Substitutions in a nanobody against a glyoxalase superfamily protein

Our target was a glyoxalase/bleomycin resistance/dioxygenase superfamily protein from Actinomycetes.

Target sequence: MGLYHLAWEVDTLTDLASMREKLIEAGALTGASNHGSTKALYARDPDGIEFEVCWLVPDDRVEEELVPGMPPTRPLDIDGEIERYGPETPSGPRTDPAVWERIFARRS

Starting nanobody, numbered sequentially rather than by an antibody scheme: QLQLVESGGGLVQAGGSMRLSCAASGTDDIFFMGWHRQAPGKQRELVAKIFHGGAVYDDSVKGRFTISRDNTKNTVYLQMNSLKVEDTAVYYCAATVLDKTMKTYWGQGTQVTVSS

Co-folded model of the target and the binder:
Amino acid sequence: MGLYHLAWEVDTLTDLASMREKLIEAGALTGASNHGSTKALYARDPDGIEFEVCWLVPDDRVEEELVPGMPPTRPLDIDGEIERYGPETPSGPRTDPAVWERIFARRS
Amino acid sequence: QLQLVESGGGLVQAGGSMRLSCAASGTDDIFFMGWHRQAPGKQRELVAKIFHGGAVYDDSVKGRFTISRDNTKNTVYLQMNSLKVEDTAVYYCAATVLDKTMKTYWGQGTQVTVSS
Repeated sequence: MGLYHLAWEVDTLTDLASMREKLIEAGALTGASNHGSTKALYARDPDGIEFEVCWLVPDDRVEEELVPGMPPTRPLDIDGEIERYGPETPSGPRTDPAVWERIFARRS
Repeated sequence: QLQLVESGGGLVQAGGSMRLSCAASGTDDIFFMGWHRQAPGKQRELVAKIFHGGAVYDDSVKGRFTISRDNTKNTVYLQMNSLKVEDTAVYYCAATVLDKTMKTYWGQGTQVTVSS
């Protein structure tokens, strides 16, 4: 396992929003990004270790994020994501290899 | 009231193995668990940290130490193999609660002594 980057996938967008508020209040939040198929928060722990908290758009909706010409990283609007995907919609799963190929192709 | 109870320390010959355990009780909001150590005359340093999705290790222990967590028991383990005299230290369990302060809680420490 890497010595570099830790990541945690939350269950729902409501959980992501709650985590954002906790990280802000702790002074630990360092960034937030909408990567299309992934909605991410970035933070630093008391030992200086960077970590990520994320929610993954489910496989059956991820194509809505694959818009030609769309910037690969955008500001994160969690309330907007909740309205779009639902507050209780489970993160992931990411089980379809074709989804991974489309995600990676978009990034390149 | 988060409480951490360490066990498993003691005396071991260089090249040997030892497993440390730390049981957490009193809360269910633990975000990170891990181990730090403090050698005589030195500052406490991170050894390993674990959370959902992975673990990180100090360079000096990679390949020799393994951190693992049993979430059903809220317990973290440190398997220490190929021990060196330089690993001699008091080992502290650490747990980080994600709340408004992101506070780290510490165990009492357990002595690990590696003889040559």

Every structure and every change in binding described here was predicted, not measured.

The first candidate was Tyr57Val, in the binder's CDR2, where the tyrosine had no lasting contact with the target. In this variant, the binder's predicted hold was essentially unchanged. Valine made no lasting contact either, and although binder Leu98 lost target Leu23 and binder Met102 lost target Pro46, those losses seemed to cost little. The starting design remained the parent sequence.

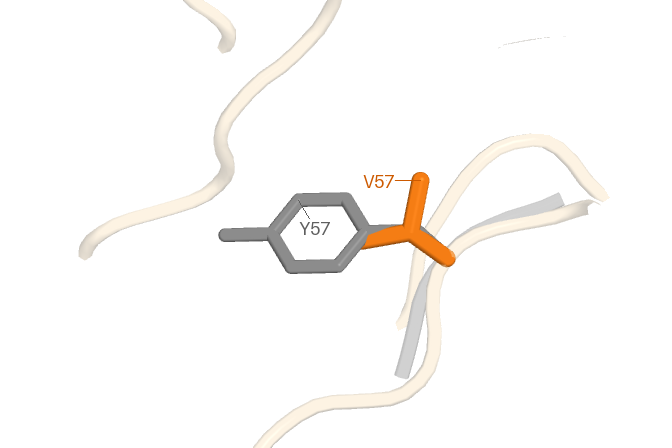
Binder Tyr57Val, with the old side chain gray and the new one orange; target residues, blue in other close-ups, are too distant to be drawn. Throughout, dashed lines are the polar contacts of just the one model drawn; the text goes by what most predictions agree on, which may be fewer bonds.

Next came Lys100Gly, in CDR3. The lysine lay against target Glu25 and formed a backbone-to-backbone hydrogen bond with target Ala26. Predicted affinity improved over the parent sequence. Glycine only grazed those two helix residues, and binder Leu98 lost target Met19, so the contacts did not explain the gain. Perhaps a more flexible backbone let the loop settle with less strain. Gly100 was carried forward.

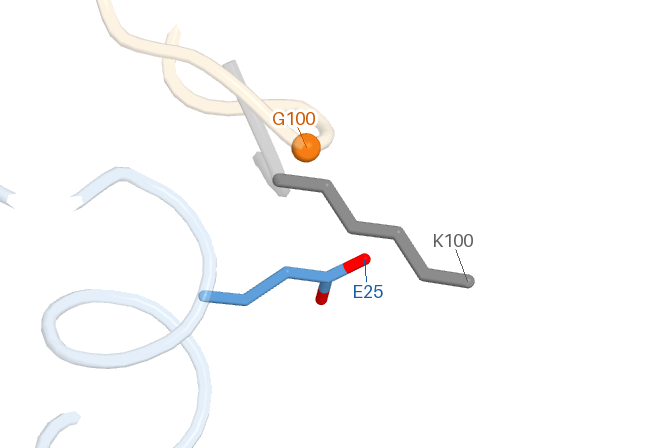
Binder Lys100Gly beside target Glu25.

Further along CDR3, Met102Leu replaced a methionine that rested on target Asp45, Pro46 and Phe51. The computed result was a setback. Leucine kept the first two contacts but lost the target's phenylalanine, which suggested that a shorter, branched side chain could not match methionine's reach. Met102 stayed.

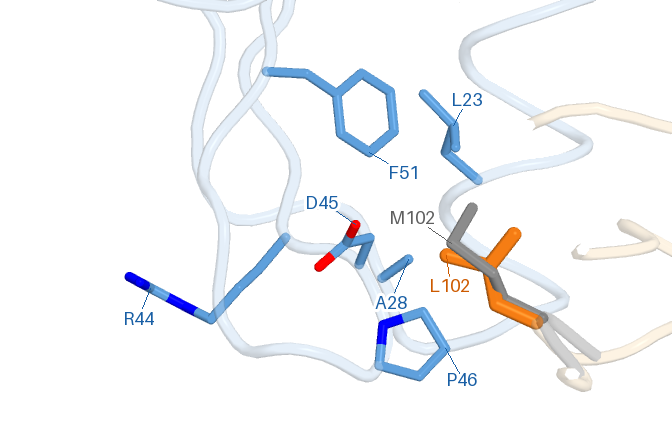
Binder Met102Leu with target Leu23, Ala28, Arg44, Asp45, Pro46 and Phe51.

The binder had a Phe51 of its own, in CDR2, touching target Leu6, Ala7, Trp8 and Phe51. Substituting it, in Phe51Val, was predicted to impair binding. Valine reached only target Leu6 and Trp8. It was still hydrophobic, but probably too small to cover this broad nonpolar patch, and the phenylalanine was retained.

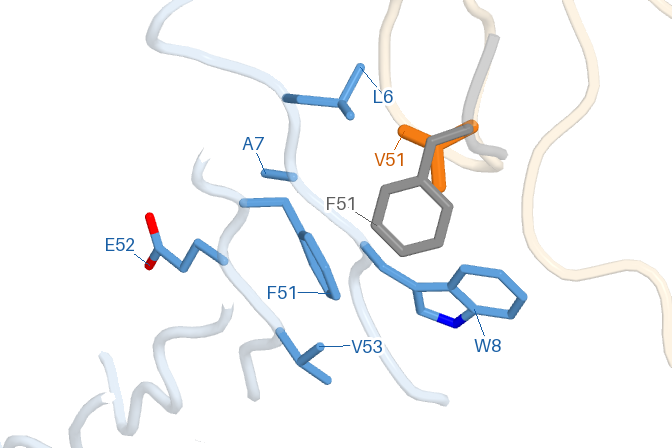
Binder Phe51Val with target Leu6, Ala7, Trp8, Phe51, Glu52 and Val53.

Leu98Pro changed a CDR3 leucine that leaned on target Lys22. In this variant, the binder's modelled hold was far weaker. No reliable bound arrangement emerged, so there were no new contacts to interpret. Proline restricts the backbone and lacks an amide hydrogen, and it may have distorted the loop. The candidate was set aside.

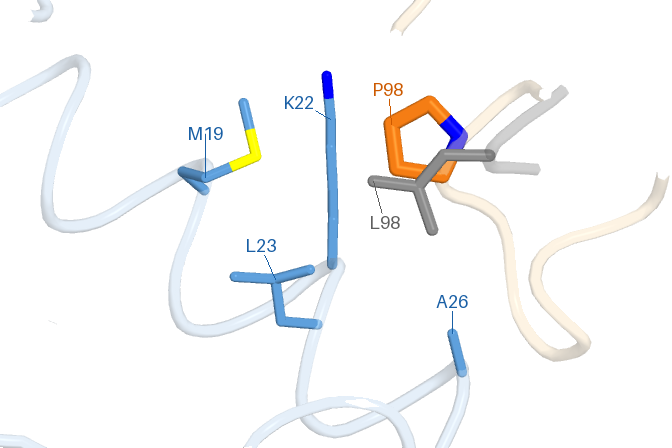
Binder Leu98Pro with target Met19, Lys22, Leu23 and Ala26.

Lys49Ala replaced a CDR2 lysine that touched target Leu6 and formed salt bridges with target Asp45 and Asp47. Predicted affinity fell far below that of the parent sequence, and the binder could not be placed on the target with confidence. Alanine has neither charge nor reach, so it likely left the acidic pair without a partner. Lys49 was kept.

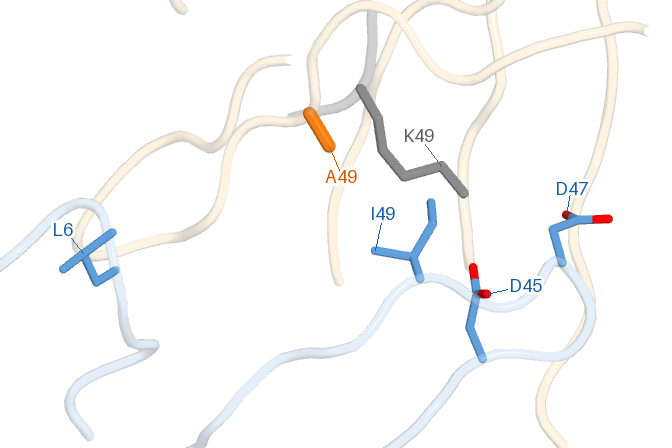
Binder Lys49Ala with target Leu6, Asp45, Asp47 and Ile49.

Gly54Ser added a small side chain in CDR2, where glycine had only brushed target Leu6. The prediction was a large improvement. Serine settled against Leu6 and formed a hydrogen bond to the backbone of target Ala7, while binder Val56 gained contact with target His5. A small polar group probably suited this spot because it could bond to the strand's backbone without crowding it. Ser54 joined Gly100 in the parent sequence.

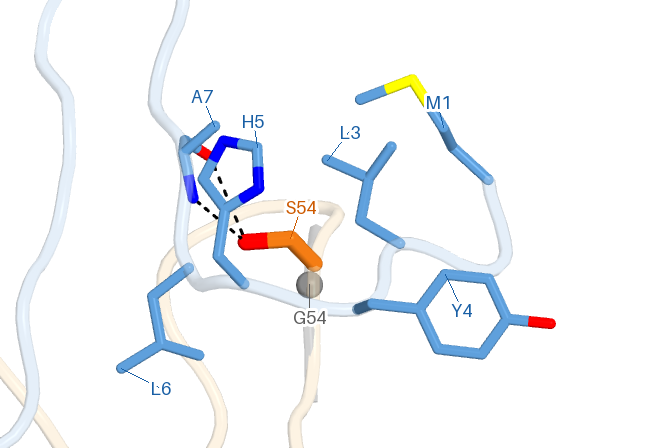
Binder Gly54Ser with target Tyr4, His5, Leu6 and Ala7 among the surrounding residues.

In CDR1, Phe32Met replaced a ring that contacted target Leu6, Asp45 and Phe51. In the model, this substitution appeared to improve binding. Methionine kept target Asp45 and Phe51 but gave up Leu6, and binder Lys49 now also nestled against target Asp45. A flexible side chain may have fitted better beside that salt bridge than a rigid ring. Met32 was carried forward as well.

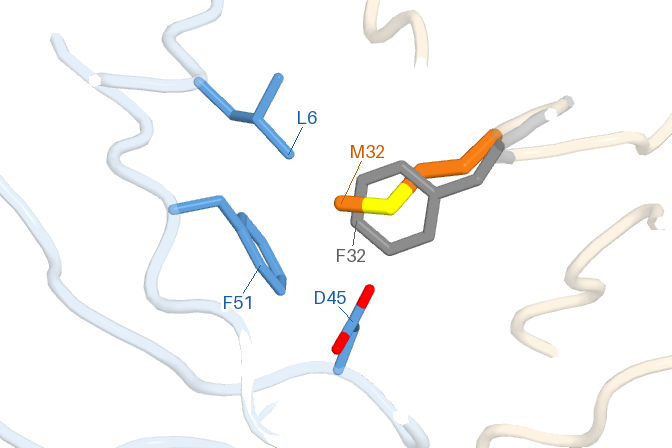
Binder Phe32Met with target Leu6, Asp45 and Phe51.

Next door, Phe31Leu replaced a ring lying against target Trp8, Met19 and Phe51. The binder's predicted hold stayed about the same. Leucine retained only target Phe51. Elsewhere, binder Leu98 gained target Lys22, while binder Leu46 and Lys49 lost their close packing with target Ile49 and Asp45, respectively. A smaller hydrophobic residue was apparently adequate, but it offered no advantage, and Phe31 stayed.

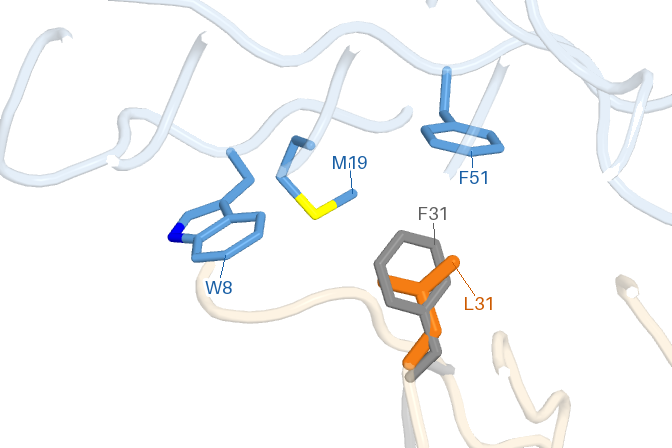
Binder Phe31Leu with target Trp8, Met19 and Phe51.

Ala55Thr altered a CDR2 alanine in marginal contact with target Leu6. Computed affinity showed no real departure from the parent sequence. Threonine merely skimmed target His5 and Leu6, and binder Lys49 lost its snug fit against target Asp45. The position seemed too peripheral to matter much, and alanine was retained.

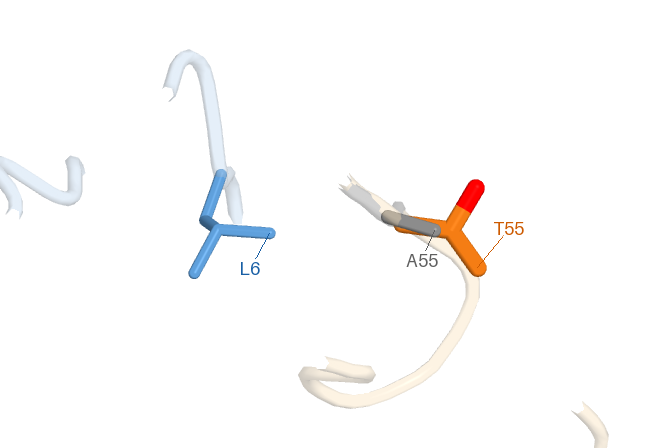
Binder Ala55Thr beside target Leu6.

Thr101Trp put a much larger residue into CDR3, where threonine had scarcely reached target Ala26. The change was predicted to be neutral. Tryptophan made the same faint contact, so its bulk presumably pointed away from the target. It was not adopted.

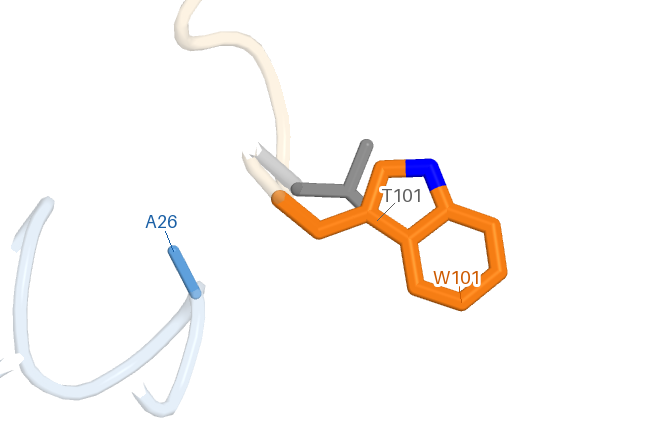
Binder Thr101Trp beside target Ala26.

Phe31Asn returned to the CDR1 ring that contacted target Trp8, Met19 and Phe51. This substitution was expected to weaken binding. Asparagine kept only a glancing contact with target Trp8. Since leucine had been tolerated, the likely problem was a small polar amide facing a nonpolar surface, more than the loss of aromatic character. The parent sequence stood.

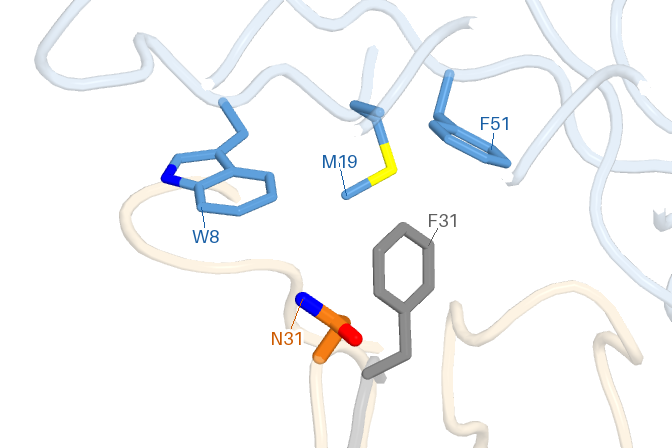
Binder Phe31Asn with target Trp8, Met19 and Phe51.

Ser54Phe replaced the serine that sat against target Leu6 and bonded to the backbone of target Ala7. In this variant, the binder's computed hold was weaker. Phenylalanine touched both residues and also reached target Trp100 and Phe104, but the hydrogen bond was gone. Wider contact apparently did not make up for that specific polar interaction, and the candidate was dropped.

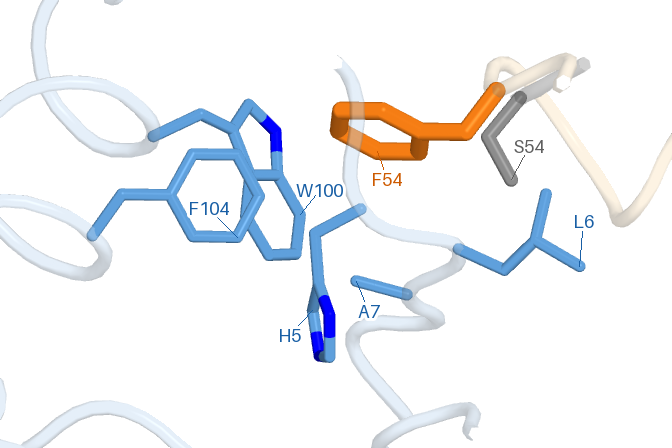
Binder Ser54Phe with target His5, Leu6, Ala7, Trp100 and Phe104.

Ser54Gly took the same serine, with its contacts to target Leu6 and Ala7, back to the starting residue. Predicted affinity declined from the parent sequence. Glycine hardly met target Leu6 and made no bond to Ala7. With both a larger and a smaller residue falling short, the hydroxyl looked like the important feature, and Ser54 stayed.

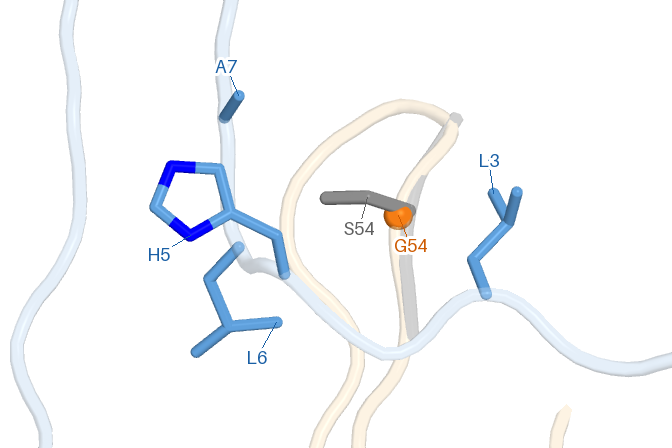
Binder Ser54Gly with target Leu3, His5, Leu6 and Ala7.

Thr101Ser trimmed a methyl group from the CDR3 threonine that grazed target Ala26. The modelled result was a neutral change. Serine grazed the same residue, just as tryptophan had, suggesting that size mattered little here. Threonine was kept.

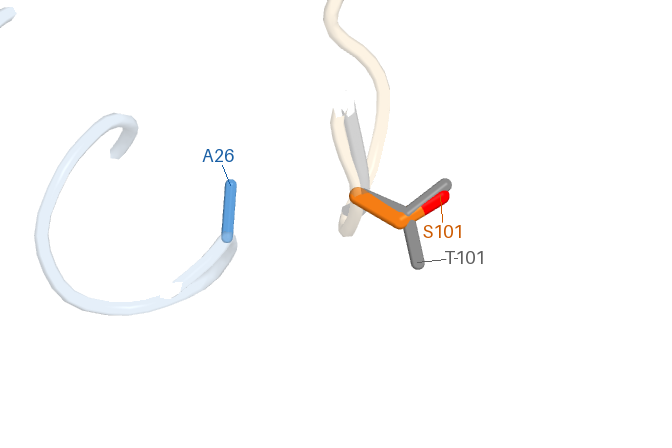
Binder Thr101Ser beside target Ala26.

Tyr57Leu revisited the CDR2 tyrosine that had no persistent partner on the target. It appeared to have no appreciable effect on predicted binding. Leucine, like valine earlier, found no partner either, consistent with a position outside the interface. Tyr57 remained.

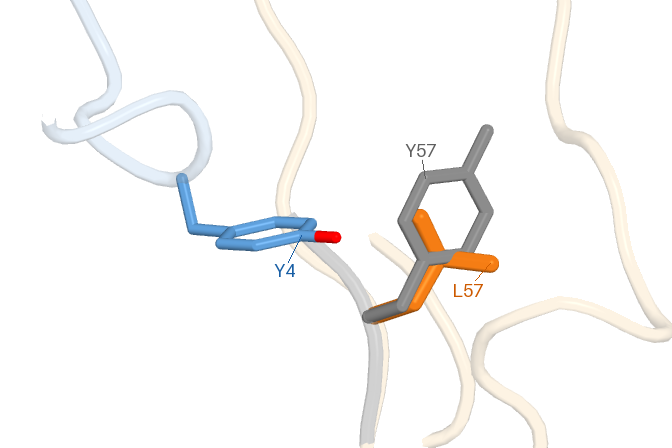
Binder Tyr57Leu with target Tyr4.

Leu98Val shortened a CDR3 leucine that, in this parent sequence, made only light contact with target Met19, Lys22, Leu23 and Ala26. The binder's predicted hold was much the same. Valine lightly touched target Lys22 and Ala26. That tolerance suggested that proline's penalty had come from the backbone rather than from losing the leucine side chain. Leu98 was retained.

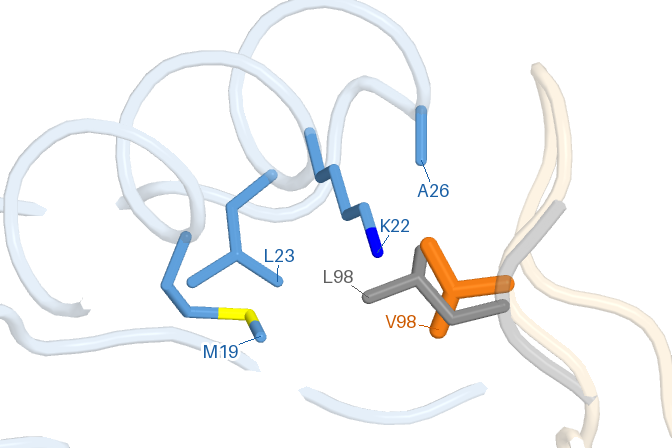
Binder Leu98Val with target Met19, Lys22, Leu23 and Ala26.

Thr104Ser changed a CDR3 threonine just within reach of target Pro46. Computed affinity stayed level with the parent sequence. Serine kept that slight contact, so the methyl group probably contributed little. The substitution was not carried forward.

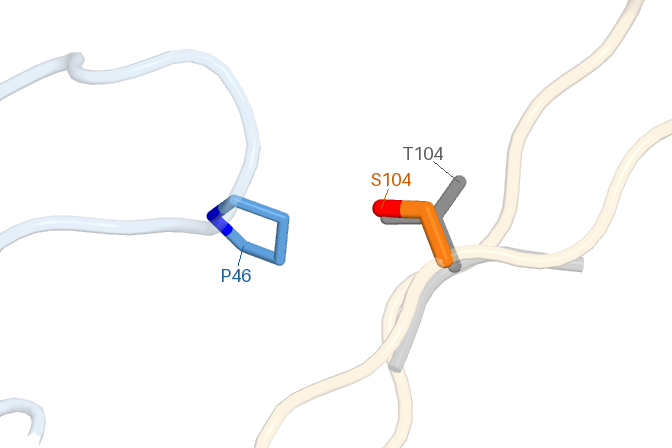
Binder Thr104Ser beside target Pro46.

The best design overall therefore carried Lys100Gly, Gly54Ser and Phe32Met. It was predicted to bind far better than the starting nanobody, and its interface was modelled with confidence.

Final sequence: QLQLVESGGGLVQAGGSMRLSCAASGTDDIFMMGWHRQAPGKQRELVAKIFHGSAVYDDSVKGRFTISRDNTKNTVYLQMNSLKVEDTAVYYCAATVLDGTMKTYWGQGTQVTVSS

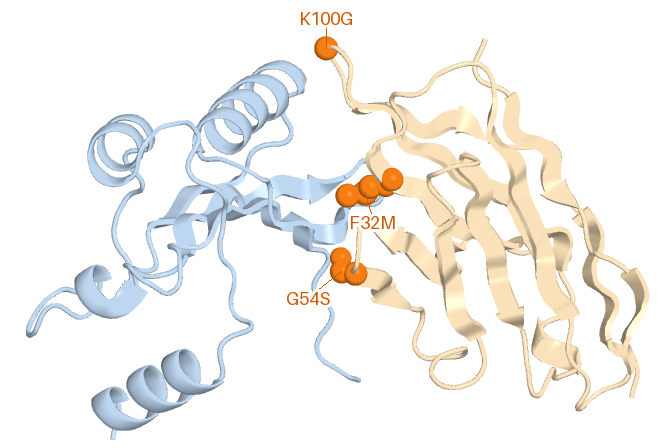
The whole final complex, with the target pale blue, the binder pale orange and the side chains that differ from the start as orange spheres.

So what did this target want from a binder? The predictions favored a positive charge at binder position 49, where lysine paired with target Asp45 and Asp47. Against the nonpolar surface around target Leu6, Trp8 and Phe51, they favored a large ring at binder position 51 and a hydrophobic residue, phenylalanine or leucine, at 31. They preferred flexible methionines at 32 and 102, each spanning target Asp45 and Phe51, along with a small hydrogen-bonding serine at 54 and glycine at 100. Binder His36, Leu46, His52, Val56 and Thr96 also contacted the target in the final model, but were never varied.

Binder positions 55, 57, 101 and 104 were indifferent to the substitutions tried. What the predictions disfavored was a smaller side chain at 51, leucine at 102, a polar residue at 31, and giving up the hydroxyl at 54, even in exchange for more contact. They disfavored most strongly the loss of the lysine at 49 and a proline at 98.